User: A phenylalanine in a loop stands out at my binding site on Helicobacter pylori phosphopantetheine adenylyltransferase. How does my 76-residue minibinder meet that surface?

Target: MQKIGIYPGTFDPVTNGHIDIIHRSSELFEKLIVAVAHSSAKNPMFSLDERLKMIQLATKSFKNVECVAFEGLLANLAKEYHCKVLVRGLRVVSDFEYELQMGYANKSLNHELETLYFMPTLQNAFISSSIVRSIIAHKGDASHLVPKEIYPLISKA

Starting binder: KGIRELTDAEWLEILAANERRMNTLIKIGDIDHLKKFRPFLRFLRMYTKKGTPGRAKIDAMLQTLNDVIAEAARNQ

Backbone model:
């Protein structure tokens, strides 16, 4: 069993697709670190504190999951935790080229890193934070796309 | 279990969840995400069997989706 895995992302906000991957990947590690990106090239809908709180609430039932904020290079975070395995989701919505580029970049910065890709279940395959944000911005009902634990937090947007 | 081994019940469950998302996007008028949803539905359809409830359901969803996208294009 691998000791530590890292699942990085912006999680703006966390979705049922993310939880699907966390659930399945957490079974492969003694500990799964869900790493919330501190800074972003785009304006997140939710602050870092809000995003971290949401993912913490959504994952509290997982006994081996720890949520942290990070900034800087993911390859450096992996060295800090002595982690050799990154977890990424591969969503149906055009992720292939982006994930390939990020995988190559991370491997070049830390040659010990390997990336495991998980596809969500077919029920959750067409879920992304961008869809959730679009629904929230138009005052629609996103409750079927996100964990119930965060409903109060997304209703404030 | 692979996508080609899904039962009729499993297909209908998967499609119901995805239909709720499609209908939410239709209600808010998010045509850009609906256009991205269309190739996903076509991909799923490839693995349904002719004459099954899953195929019938996904064809109905695709008809609705195509009609909505076409209507939006006419109103540009």
């Amino acid at each position: 069993m691998q000791k530590i895995g890292i699942y990085p992302g912006t999680f703006d906000p966390v979705t049922n697709g993310h939880i699907d991957i966390i659930h399945r990947s957490s079974e492969l590690f003694e500990k799964l670190i869900v790493a919330v990106a501190h800074s972003s090239a785009k304006n997140p809908m939710f602050s870092l504190d809000e995003r971290l709180k949401m993912i913490q609430l959504a994952t509290k039932s997982f006994k081996n999951v720890e949520c942290v904020a990070f900034e800087g290079l993911l390859a450096n975070l992996a060295k800090e935790y002595h982690c050799k395995v990154l977890v990424r989701g591969l969503r149906v919505v055009s992720d292939f080229e982006y994930e390939l580029q990020m995988g190559y970049a991370n491997k070049s910065l830390n040659h010990e890193l390997e990336t495991l890709y998980f596809m969500p279940t077919l029920q959750n395959a067409f879920i992304s934070s961008s869809i959730v944000r679009s629904i929230i911005a138009h005052k629609g009902d996103a409750s079927h796309l996100v964990p119930k634990e965060i409903y109060p937090l997304i209703s404030k947007a | 279990k692979g996508i080609r081994e899904l039962t009729d019940a499993e297909w209908l469950e998967i499609l119901a969840a995805n239909e709720r998302r499609m209908n939410t996007l239709i209600k808010i008028g998010d045509i850009d995400h609906l256009k991205k949803f269309r190739p996903f539905l076509r991909f799923l359809r490839m693995y349904t069997k002719k004459g099954t409830p899953g195929r019938a359901k996904i064809d109905a969803m695709l008809q609705t989706l195509n009609d909505v996208i076409a209507e939006a294009a006419r109103n540009q």

Expert: That residue is the target's F126, and K36, F37 and F40 from the binder's second helix gather around it. The binder's first helix runs across target residues L122, Q123, I127, I135, H138, H144 and L145, while its D30 and H33 hydrogen-bond to the target's S134 and S130. All structures and binding outcomes here are computed predictions, not measurements.

User: Each trial is compared with the parent sequence, meaning the best design so far. Would E13L, T24H and H33S together make binding weaker or stronger?

Expert: Much weaker, the prediction says. In the parent, binder E13 hydrogen-bonds to target Q123, T24 rests against target I135 and H144, and H33 meets target S130 and I131. The variant cannot be placed reliably on the target, so its contacts cannot show which mutation is responsible. The starting sequence stays.

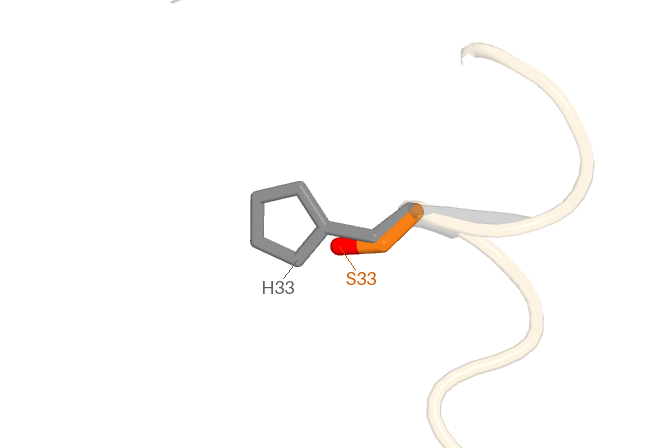
H33S, with the old binder overlaid on the new pose, the old side chain gray and the new orange; target residues, blue in close-ups, are too distant to draw here. Dashes in these pictures mark polar contacts in a single prediction; the discussion ignores those that don't recur across predictions.

User: Do L34A and F37L make this a weaker binder?

Expert: No, a slightly stronger one is predicted. Both sit in the second helix. Leucine at 37 keeps the contact with target F126, and A34 grazes that ring where L34 has no steady contact. Binder R21 and L25 gain contact with F126 while K36 and F40 lose it, so the smaller side chains may let the helices settle differently. Both mutations carry forward.

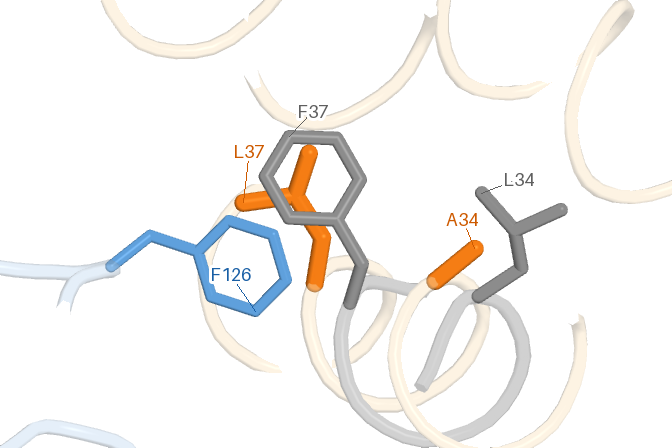
F37L and L34A beside target F126.

User: Which better describes the variant with L37M and M46R, stronger or weaker than the parent sequence?

Expert: Weaker, by prediction. M37 only brushes target F126, where leucine sits against it, and binder L25 loses target F126 and I131. Position 46, further along the second helix, has no steady target contact with either side chain. Looser hydrophobic packing may explain the loss, and neither mutation is kept.

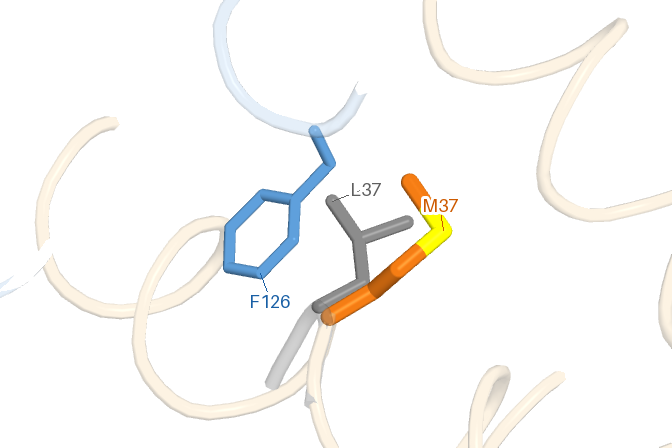
L37M beside target F126.

User: Is L37M with I58V and L62I favourable or unfavourable for binding?

Expert: Unfavourable, as modelled. M37 does lie against target F126 here, but binder R21 and L25 lose that ring, and L25 also loses target I131. Positions 58 and 62 in the third helix make no steady target contact, so any effect from them is probably indirect. The parent sequence stands.

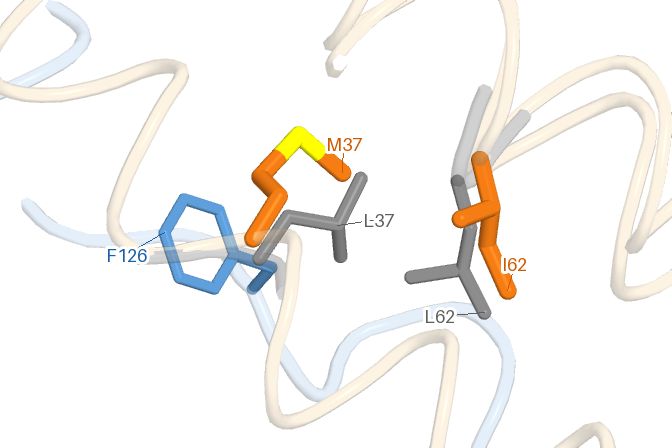
L37M and L62I, with target F126.

User: Do R21I and L37M turn this into a better or a worse binder?

Expert: A far better one, in the prediction. Binder R21, in the first helix, hydrogen-bonds to the backbone of target Q123 and lies against target F126, I127, H144 and L145. Isoleucine gives up the bond and H144 but keeps the three hydrophobic partners, plausibly sparing the cost of burying a charge among them. Position 37 stays on F126, and binder K36 and F40 return to it. Since L37M also appears in two losing trials, R21I is the likelier cause, though it is not tested alone. Both carry forward.

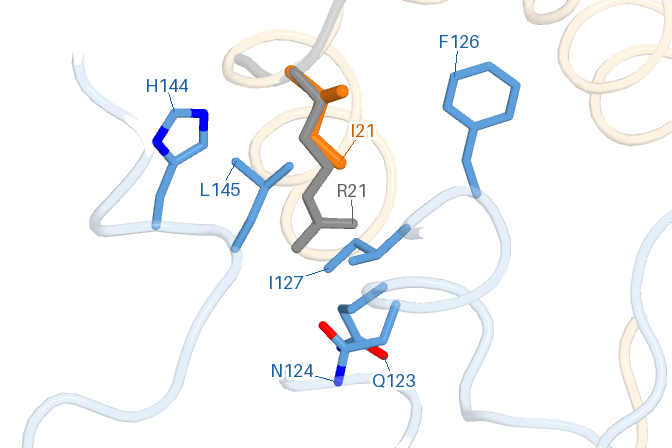
R21I among target Q123, N124, F126, I127, H144 and L145.

User: Would a variant with E13T and I28Q bind more weakly or more strongly?

Expert: Far more weakly, it is predicted. Binder I28, late in the first helix, touches target I135 and H138. Glutamine keeps only I135 and brings a polar amide to that nonpolar side chain. Position 13 just grazes target Q123 before and after, which makes I28Q the more suspect mutation. Both are dropped.

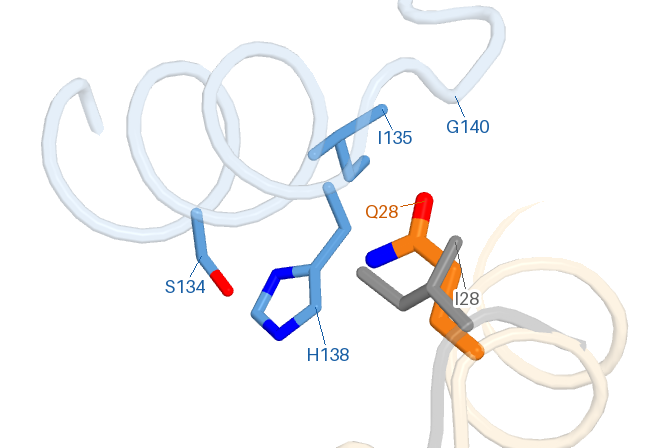
I28Q near target S134, I135, H138 and G140.

User: Do T24S and M37L weaken binding?

Expert: No, predicted binding is about unchanged. Serine at 24 preserves threonine's hydrogen bond to target H144 and its contact with target I135, although it packs less against H144. Leucine, like methionine, rests on target F126. These conservative swaps seem to preserve the main interactions, and the parent sequence stays.

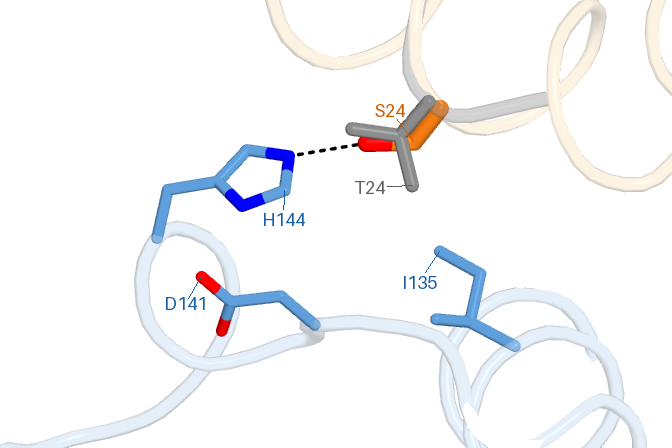
T24S near target I135, D141 and H144.

User: Are K36E, K49P and L62I together favourable or unfavourable?

Expert: Favourable, as computed. Binder position 36 reverses its charge yet still leans on target F126. Neither position 49, in a loop, nor 62 steadily touches the target. Proline might stiffen the loop, but the contacts do not explain the gain or single out a mutation. All three carry forward.

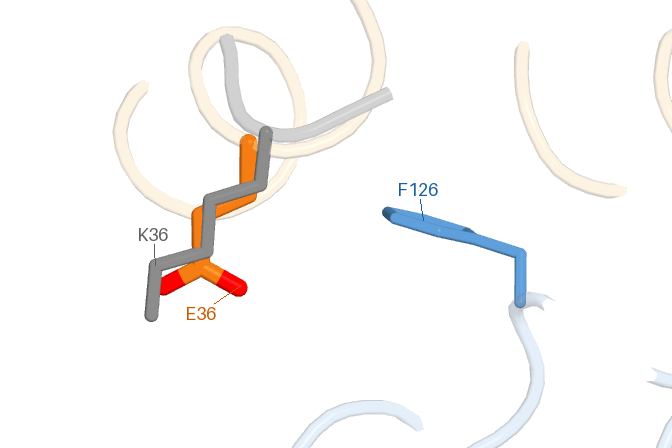
K36E beside target F126.

User: Is the binder better or worse with N18R and H33F?

Expert: Far worse, by prediction. Binder N18, in the first helix, hydrogen-bonds to the backbone of target L122, and arginine adds bonds to the backbones of target Q123 and A125. Phenylalanine at 33 touches target F126, S130 and I131 but cannot make histidine's hydrogen bond to S130. Binder I14 and A17 also lose target Q123. The added contacts apparently fail to repay these losses, and neither mutation is kept.

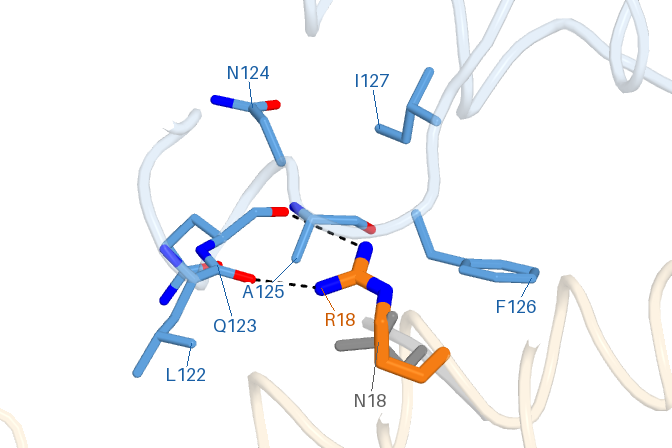
N18R near target L122, Q123, N124, A125, F126 and I127.

User: Would N18Q, R20L and H33S give weaker or stronger binding?

Expert: Much weaker binding is expected. Q18 moves its hydrogen bond from the backbone of target L122 to that of Q123. L20 touches target H144 without the backbone hydrogen bond seen with R20. S33 loses the bond to target S130 and only skims target F126, I131 and S134. Each trial replacing H33 fares far worse, suggesting that histidine matters, though other mutations always accompany it. The parent sequence stays.

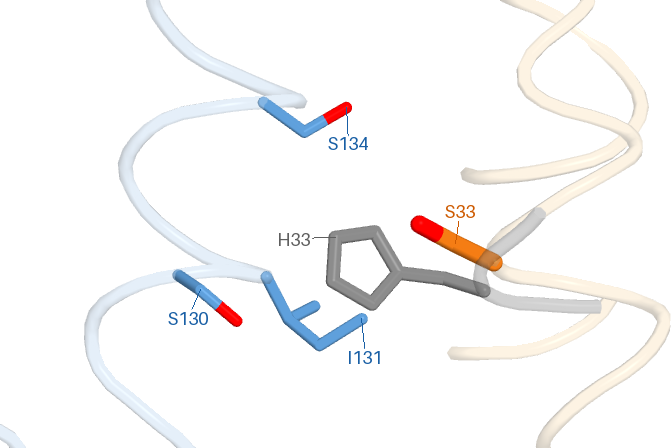
H33S near target S130, I131 and S134.

User: Do E13N and D30S make it a weaker binder?

Expert: Yes, slightly weaker in the prediction. D30, in the loop between the binder's first two helices, hydrogen-bonds to target S134, which the shorter serine hardly reaches. Position 13 remains marginal against target Q123, so the lost bond is a plausible cause. Neither mutation is kept.

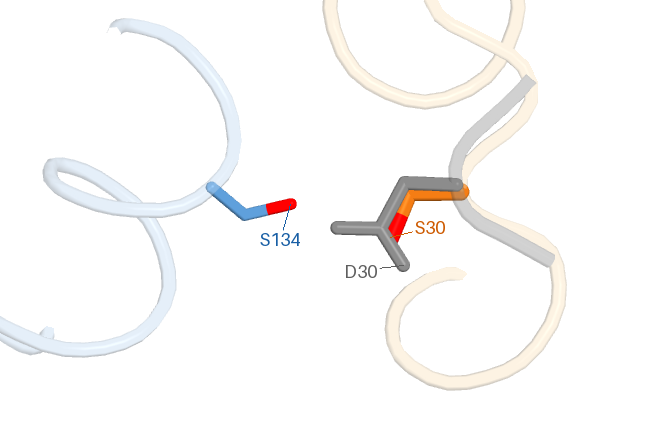
D30S beside target S134.

User: Which describes the variant with E13T and I21L, a stronger binder or a weaker one?

Expert: Neither; it is predicted to bind about equally. L21 retains target F126 and L145 while losing I127, and T13 grazes target Q123 as glutamate does. This fits the idea that position 21 mainly needs an aliphatic side chain. Tolerance of E13T here also points to I28Q in the earlier loss. The parent sequence is unchanged.

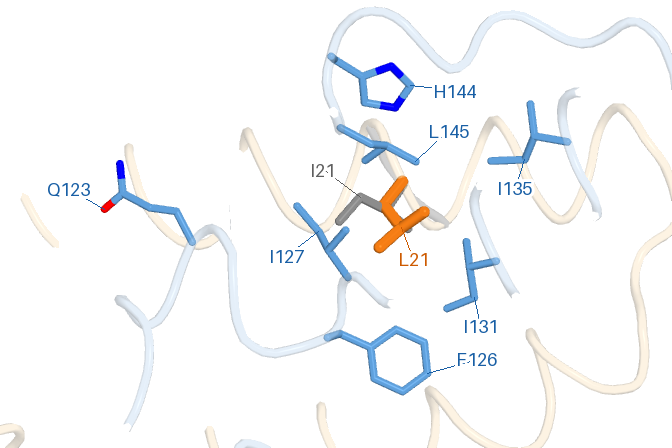
I21L among target Q123, F126, I127, I131, I135, H144 and L145.

User: Is the combination of I3P, M37L and I58V favourable or unfavourable?

Expert: Unfavourable, as modelled. I3, in the binder's opening loop, rests on target L122, and proline loses that contact. Position 37 keeps target F126, and 58 stays off the interface. Since M37L appears in a neutral trial, uncovering L122 is a reasonable explanation, though I58V may contribute. None carries forward.

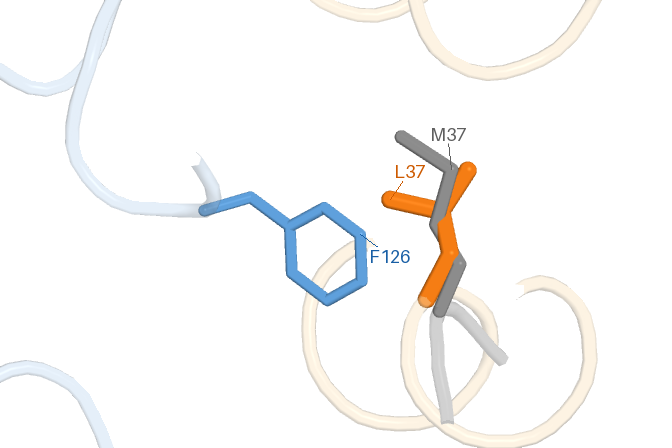
M37L beside target F126.

User: Do I3Y and R20T make a better or a worse binder?

Expert: A worse one, by prediction. Tyrosine still reaches target L122. T20 touches target H144 but lacks the parent's backbone hydrogen bond, and binder I21 loses target I127. Both losses also occur in the neutral trial containing I21L, so the contacts do not settle the cause. The parent sequence stays.

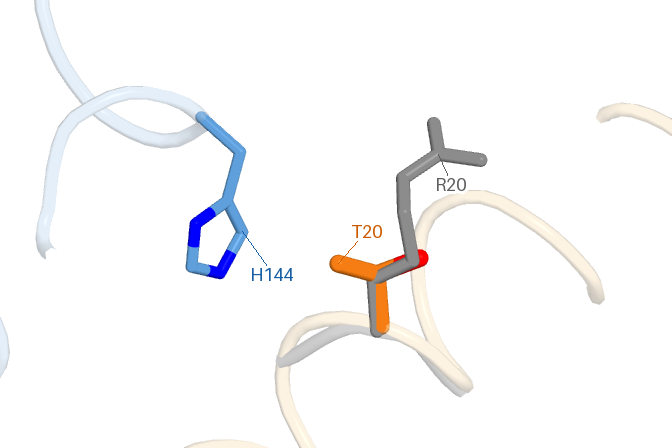
R20T beside target H144.

User: Would the variant with A17Y, I28N and M37W bind more weakly or more strongly?

Expert: Far more weakly, the prediction says. In the first helix, A17 touches only target Q123, while tyrosine also reaches target I127 and H144, bonding to the latter's backbone. W37 adds target I131 to F126. However, N28 loses target I135, and binder N18 loses its bond to target L122. The large rings may displace the helices, and a polar residue at 28 again accompanies a large loss. None is kept.

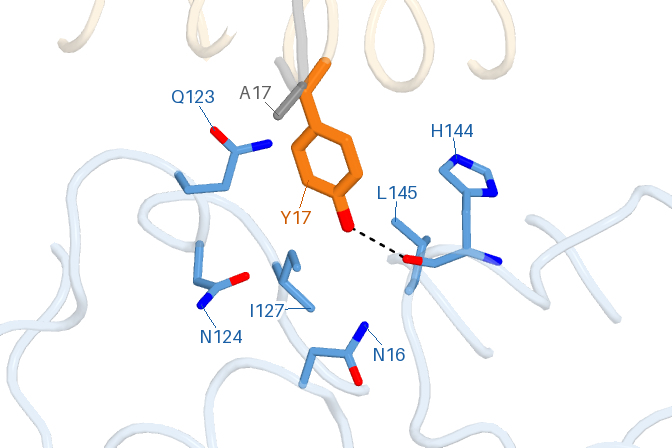
A17Y near target N16, Q123, N124, I127, H144 and L145.

User: Which design is best overall, and what does this target want?

Expert: The best carries R21I, L34A, K36E, F37M, K49P and L62I. It is predicted to bind far better than the start, with a confidently modelled interface.

Final binder: KGIRELTDAEWLEILAANERIMNTLIKIGDIDHAKEMRPFLRFLRMYTPKGTPGRAKIDAMIQTLNDVIAEAARNQ

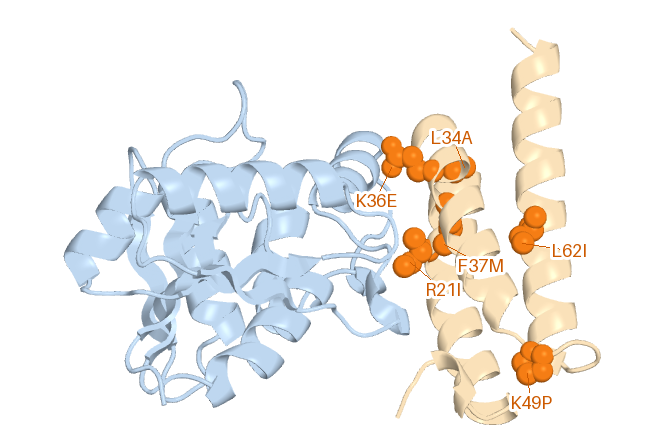
The final complex, with the target pale blue, the binder pale orange and side chains that differ from the start as orange spheres.

The predictions favour isoleucine or leucine at binder position 21, against target F126 and L145, with methionine or leucine at 37 and F40 also beside F126. They favour keeping nonpolar cover on either side, with binder I3 and I14 on target L122, and I28 on target I135 and H138.

Around that packing, they favour retaining hydrogen bonds from binder N18 to the target's L122 backbone, H33 to target S130, D30 to target S134, and a small hydroxyl side chain at 24 to target H144, with R20 alongside.

They disfavour arginine at 21, polar amides at 28, replacing H33, and adding large rings at 17 and 37 together. Because every trial combines mutations, these preferences remain inferences, and extra contacts alone do not mean better predicted binding.